# Mutating a nanobody against a Methylobacter PepSY-like protein

The target is the beta-lactamase-inhibitor-like PepSY-like domain-containing protein from Methylobacter.

Target sequence: MRKYFLNLIFAIWAISSISVNAELLTKESIPEKIMTEIYKRHPDALKIKAEQKKHFGQELYAIYIKEGENNLIEFYRPTGHFFVSGEKIEGFKMLPPEVEDNLKTAFTTYEIKEAILIPNPNGSGEEYDLSVDSSGNTYSVSVSGKGNIIKKVRY

Starting nanobody, numbered sequentially: EVQLQASGGGLVQAGGSLRLSCAASGSIFNFYYMAWYRQSPGKERELVAKSMFGSTDYADSVKGRFTISNDAAKNTVDLQMNSLKPEDTAVYYCNARGFYYSSEGNGIISVWGQGTQVTVSS

Here is the predicted structure of the unmutated complex.
Amino acid sequence: MRKYFLNLIFAIWAISSISVNAELLTKESIPEKIMTEIYKRHPDALKIKAEQKKHFGQELYAIYIKEGENNLIEFYRPTGHFFVSGEKIEGFKMLPPEVEDNLKTAFTTYEIKEAILIPNPNGSGEEYDLSVDSSGNTYSVSVSGKGNIIKKVRY
Amino acid sequence: EVQLQASGGGLVQAGGSLRLSCAASGSIFNFYYMAWYRQSPGKERELVAKSMFGSTDYADSVKGRFTISNDAAKNTVDLQMNSLKPEDTAVYYCNARGFYYSSEGNGIISVWGQGTQVTVSS
């Protein structure tokens, strides 16, 4: 529902449905406290991309950091405190088979656009946060390390 | 606190075999990713083999000759290197990525071992 209101506000951007970058923050829009902490943890970071998202029941800044061979994602609270880190998965054939088996059950046809591995911030285990396109819709799908779909939200 | 120790390098004649081992010391983490890289003088470090959640992949130059595997009894990730060629001469490095869980937040840790020299004479 909130995404519909944002799309209505930017109705002139009907063509911008092609531009995924419309949700990415510029470096200047990231709170200074978060940027300070990022450079402490990653003094050699060359490229930083960010977005705001609600995840794990709270508003977070998701910071994408490429460091050597690592495709890191770090989540920060707006206060600047580190929350959890994960990894963006390249090459979706590296996902556990249970994840794909359950996606095939939930969607007739689909395409994974993004996959992020995150250790559970409040316990043990991990989850896979997926961006999935299916039949003209985009879904946010969270899958447990055991393959169970935890969350499925249509945008 | 987690360190990787790579071992098993040495001098071998072309056509020979070596087995490299990568063992973690310190606190135990659940490593979901293990990889071997190599670096020859004057060249950039290159990926040789990787394993992520049981799926493996290899550089084209080593496919069919090298095998990455887990040794559950030793808690190591090994690289079996067969049919060695002089161009396999390099320092070999292991890398692992795992989860860490702490009161200050959970996340991903990436750890590198010190290199082990492999020299293949013709």

All structures and binding effects here are model predictions, so experiments might show something different.

## Round 1: M52R, F99W, I108Y

Q: Do three larger side chains suit the starting design, our first template?

A: Together they are predicted to be very harmful. In the template, Met52 rests against target Ile89 and Met94, Phe99 against target Leu117, Pro119 and Glu126, and Ile108 against target Gly86. The variant has no reliable pose. Charge or bulk may fit these largely nonpolar spots poorly.

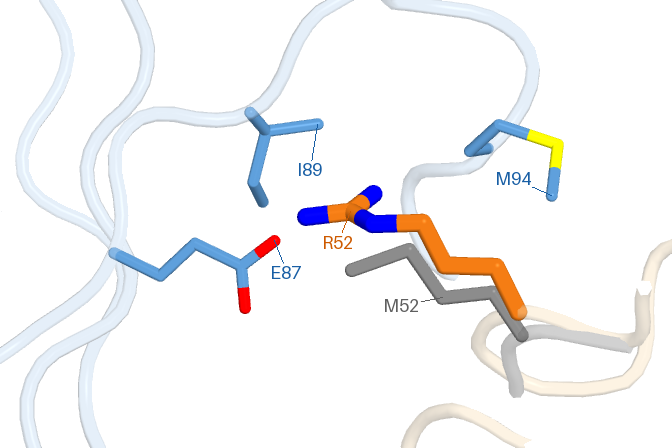
M52R near target Glu87, Ile89 and Met94, with the old side chain gray, the new one orange and the target blue. Here and below, any dashes link polar atoms that lie close in one sampled model; the text follows the consensus of the predictions, so the two can differ.

## Round 2: I108N, S110Y

Q: What about asparagine and tyrosine late in CDR3, the third binding loop?

A: The variant is predicted to bind far worse. The template's Ile108 makes a backbone hydrogen bond to target Ser85, while Ser110 only grazes target Asn70. Asparagine could keep that bond, so side-chain fit may be the problem, but the new pose is too uncertain to tell.

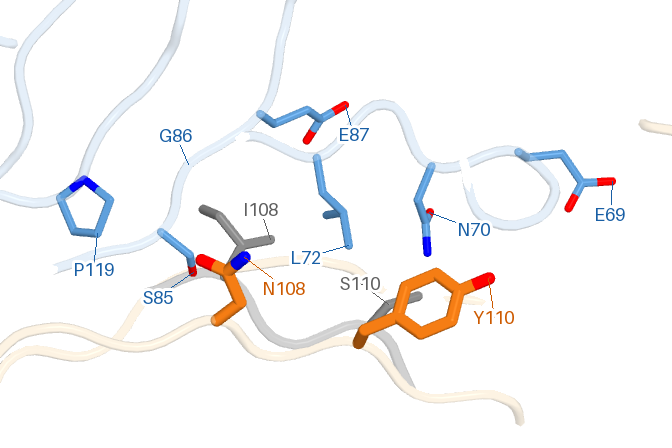
I108N and S110Y near target Asn70, Ser85 and Gly86.

## Round 3: F99P, G107I

Q: How does CDR3 respond to two less flexible residues?

A: By the model, this design is much less likely to bind. Proline replaces the ring covering target Leu117 and Pro119, and isoleucine adds bulk near target Ser85. No convincing pose emerges, and the starting design remains the template.

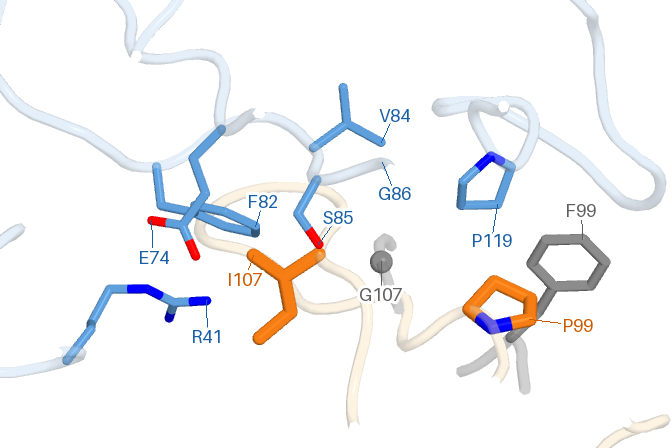
F99P and G107I near target Phe82, Ser85 and Pro119.

## Round 4: N30S, S55R, E104D

Q: What comes of one mutation in each binding loop?

A: The combination is predicted to bind better and becomes the template. Ser55 touched only target Met94, whereas Arg55 hydrogen-bonds to the backbone of target Lys93 and Leu95 and lies against Lys93, Met94 and Pro97. Binder position 30 still has no steady contact, and 104 still brushes target Phe82. Arginine's reach is the likeliest explanation, though it is not tested alone.

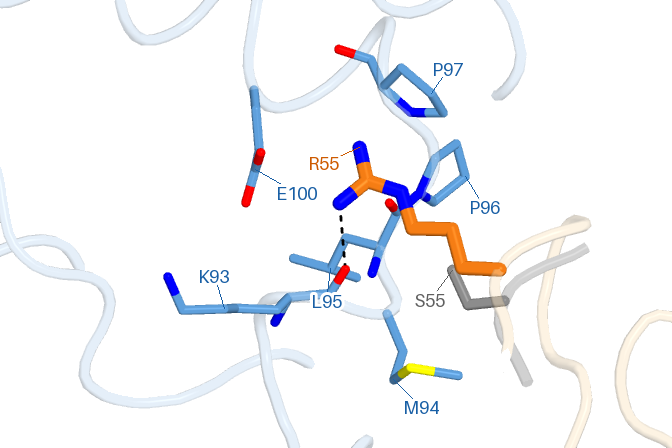
S55R beside target Lys93, Met94, Leu95 and Pro97.

## Round 5: Y32T, G107A

Q: Can threonine and alanine stand in for tyrosine and glycine?

A: The pair is predicted to be strongly harmful. Binder Tyr32 hydrogen-bonds to target Glu87 and leans on Leu117. Threonine is probably too short to do both, and the model cannot place the variant reliably.

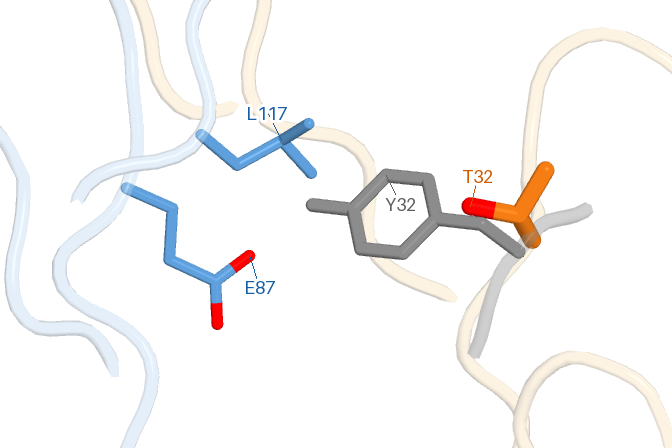
Y32T near target Glu87 and Leu117.

## Round 6: R97Q, G107L

Q: What if CDR3 takes a glutamine and a leucine?

A: Binding becomes far less likely, by the model. Binder Arg97 forms a salt bridge with target Glu87 and a hydrogen bond to Asn70. Neutral glutamine cannot supply that charge pairing, which may explain the lack of a settled pose, although the leucine could contribute.

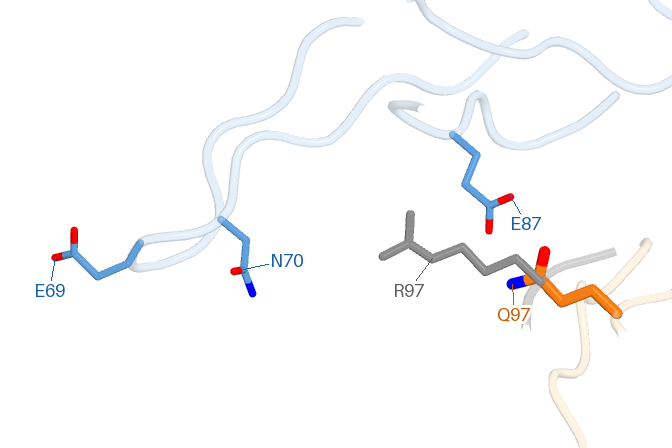
R97Q near target Glu69, Asn70 and Glu87.

## Round 7: F99P, G107I

Q: How do the round 3 mutations fare on the current template?

A: This time they are predicted to be helpful, and both are kept. Pro99 only skims target Asn120, Pro121 and Gly123, and Ile107 has no steady partner, but the pose shifts. Binder Arg55 gains a salt bridge to target Glu126, and binder Tyr32 reaches target Pro119, while contacts with target Glu69 and Asn70 are lost.

The reversal depends on the round 4 mutations, perhaps because Arg55 supports the shifted pose.

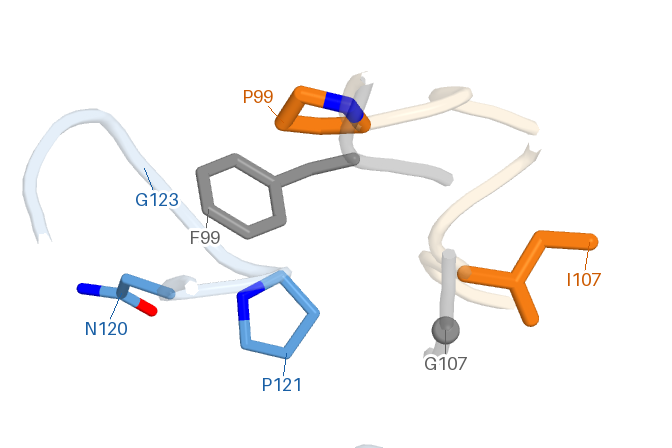
F99P and G107I with target Asn120, Pro121 and Gly123.

## Round 8: Y32F, I108W

Q: What happens with phenylalanine at 32 and tryptophan at 108?

A: The design is predicted to bind much worse. Phenylalanine lacks the hydroxyl that Tyr32 can offer target Glu87, and tryptophan may crowd target Pro119 and Pro121, where Ile108 sits. With no dependable pose, either could be responsible.

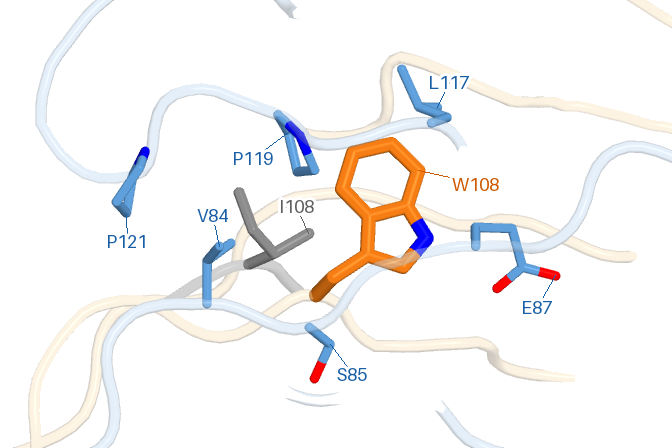
I108W near target Val84, Pro119 and Pro121.

## Round 9: Y32L, R55M, R97K

Q: Can leucine, methionine and lysine replace a tyrosine and two arginines?

A: By the model, the result is less likely to bind. The nanobody adopts a different pose. Leu32 and Lys97 sit by target Tyr39 instead of Glu87, and Met55 keeps none of arginine's contacts. Losing hydrogen-bond donors plausibly loosens the original anchors.

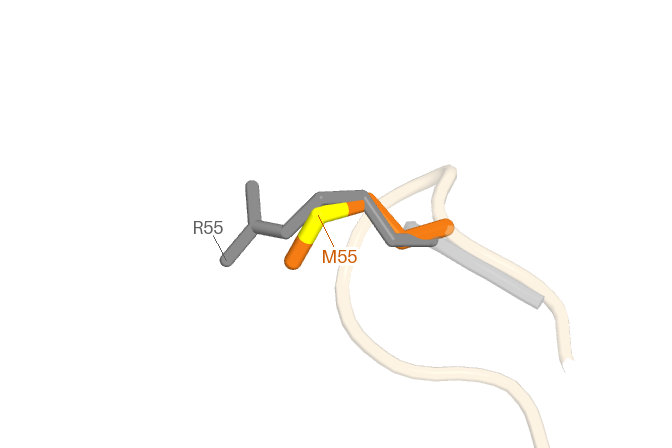
R55M, with the old binder laid onto the new pose.

## Round 10: K50I, R97D

Q: What follows from removing one positive charge and reversing another?

A: These mutations are predicted to be very harmful. The template's Lys50 lies against target Met94, and its Arg97 pairs with target Glu87. Aspartate would probably repel that glutamate, though there is no trustworthy pose to inspect.

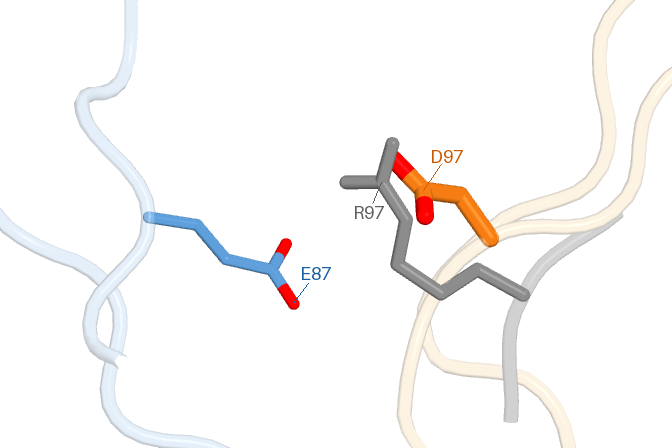
R97D beside target Glu87.

## Round 11: Y32T, T56S, I108T

Q: How do three smaller side chains fare?

A: The nanobody is predicted to bind far worse. Its Thr56 only brushes target Met94, so the likelier costs are Tyr32's bond to target Glu87 and Ile108's packing against target Pro119 and Pro121. The new pose is unresolved.

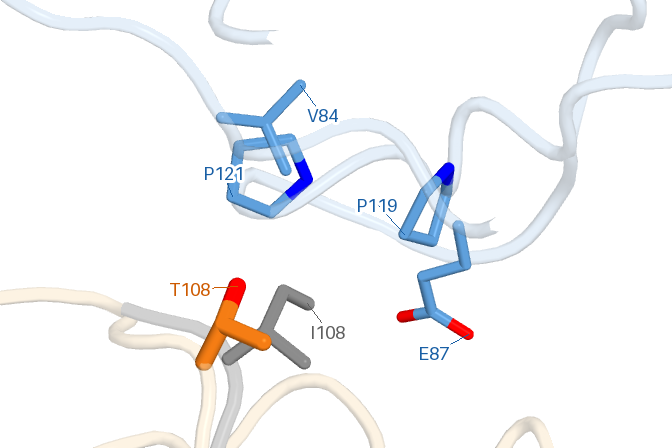
I108T near target Val84, Pro119 and Pro121.

## Round 12: R55G, P99F, I107G

Q: What if position 55 becomes glycine while 99 and 107 revert?

A: The model rates this variant much less likely to bind. The pose shifts, and Phe99 regains target Leu117, Pro119 and Glu126. Gly55, however, merely grazes target Met94, giving up hydrogen bonds to that residue's backbone and to target Tyr128. The restored packing apparently cannot compensate.

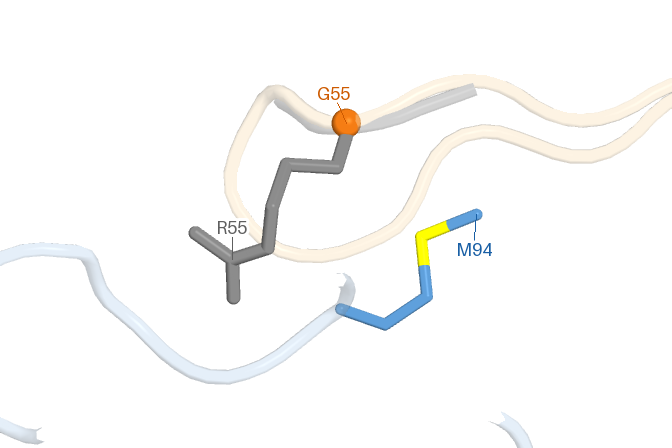
R55G beside target Met94.

## Round 13: Y33R, G98A

Q: What do arginine and alanine do at two positions without steady contacts?

A: They are predicted to be helpful and join the template. Arg33 forms a salt bridge with target Glu87, while Ala98 stays out of steady contact. As the pose shifts, binder Arg97 and Tyr101 gain hydrogen bonds to target Asn71 and Asn120 respectively, and Arg55 loses its bridge to target Glu126. The extra charge pair probably helps, though alanine may also stiffen the loop.

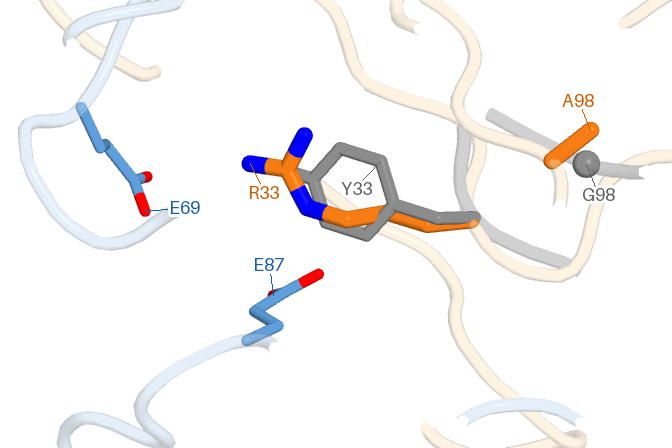
Y33R and G98A with target Glu69 and Glu87.

## Round 14: R33Y, R55S

Q: What if these two arginines return to their starting residues?

A: Predicted binding is far worse. Tyrosine cannot form Arg33's salt bridge with target Glu87, and serine is probably too short to link target Met94 and Tyr128 as Arg55 does. No clear pose remains, suggesting that at least one arginine is an anchor.

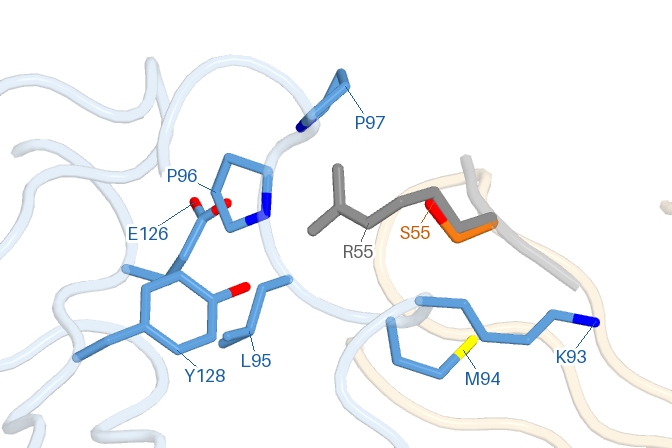
R55S near target Met94, Leu95, Pro96 and Tyr128.

## Round 15: Y32Q, N106S

Q: Can two polar residues be exchanged for other polar ones?

A: The exchange is predicted to be highly harmful. The template's Tyr32 bonds to target Glu87, and its Asn106 pairs backbone to backbone with target Ser85. The variant sits differently, with neither replacement in steady contact. Serine has the same backbone groups, so losing the tyrosine may matter more.

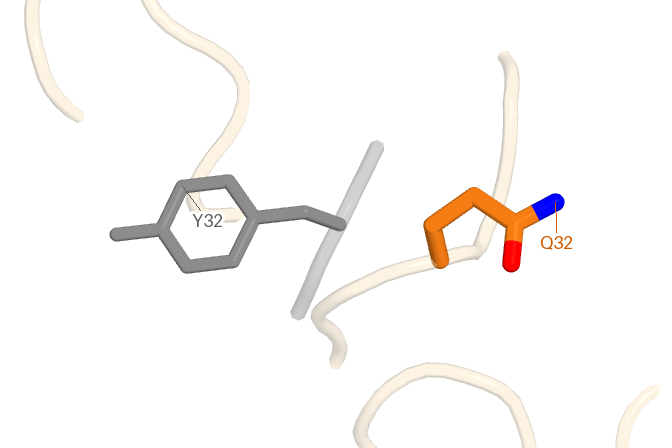
Y32Q, with the old binder laid onto the new pose.

## Round 16: F53H, Y101F, D104S

Q: What comes of altering two rings and an acid?

A: This variant is far less likely to bind, by the model. Histidine is more polar than Phe53, which rests on target Leu117 and Glu126. Phenylalanine lacks the hydroxyl of Tyr101, which hydrogen-bonds to target Asn120. Either change could explain the uncertain pose, while Asp104 only skims target Arg41 and Phe82.

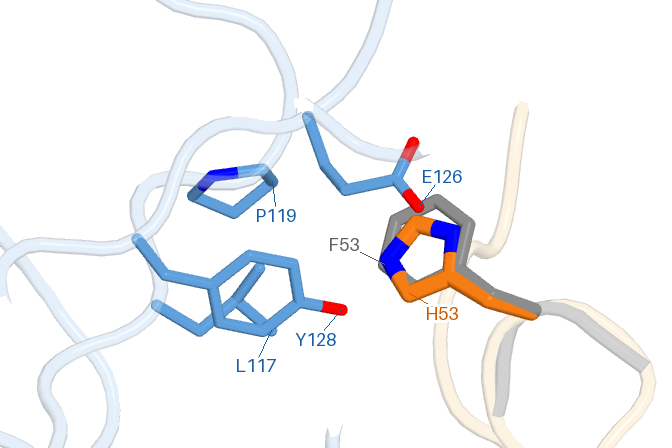
F53H near target Leu117, Pro119, Glu126 and Tyr128.

## What this target wants

The best design comes from round 13 and is predicted to bind far better than the start. It carries N30S, Y33R, S55R, G98A, F99P, E104D and G107I.

Final sequence: EVQLQASGGGLVQAGGSLRLSCAASGSIFSFYRMAWYRQSPGKERELVAKSMFGRTDYADSVKGRFTISNDAAKNTVDLQMNSLKPEDTAVYYCNARAPYYSSDGNIIISVWGQGTQVTVSS

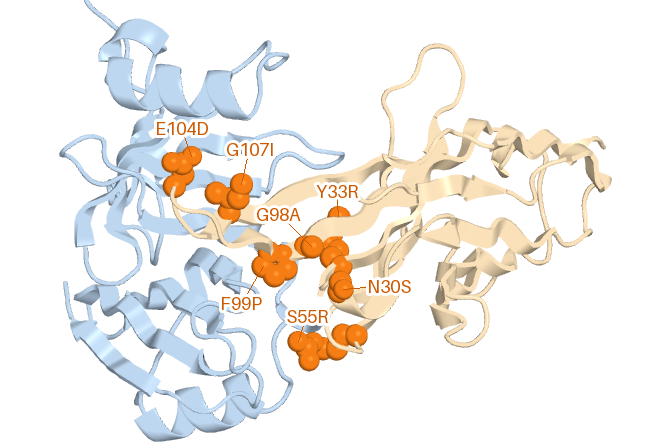
The final complex, with the target pale blue, the binder pale orange and the mutated side chains as orange spheres.

The predictions favor surrounding target Glu87 with binder Tyr32, Arg33 and Arg97, which supply a hydrogen bond and two positive charges. They also favor a long hydrogen-bond donor at binder position 55, where arginine reaches the target's Met94 backbone and Tyr128.

Nonpolar binder residues supply the packing: Met52 and Phe53 around target Leu117, Pro99 and Ile108 against target Pro119, and Ile107 on target Phe82. Binder Tyr101 and the Asn106 backbone add hydrogen bonds to target Asn120 and Ser85.

The predictions argue against replacing binder Tyr32, Arg55, Arg97 or Ile108, although every such test includes other mutations. Context matters too: the model favors Pro99 and Ile107 only once Arg55 and its companion mutations are in place.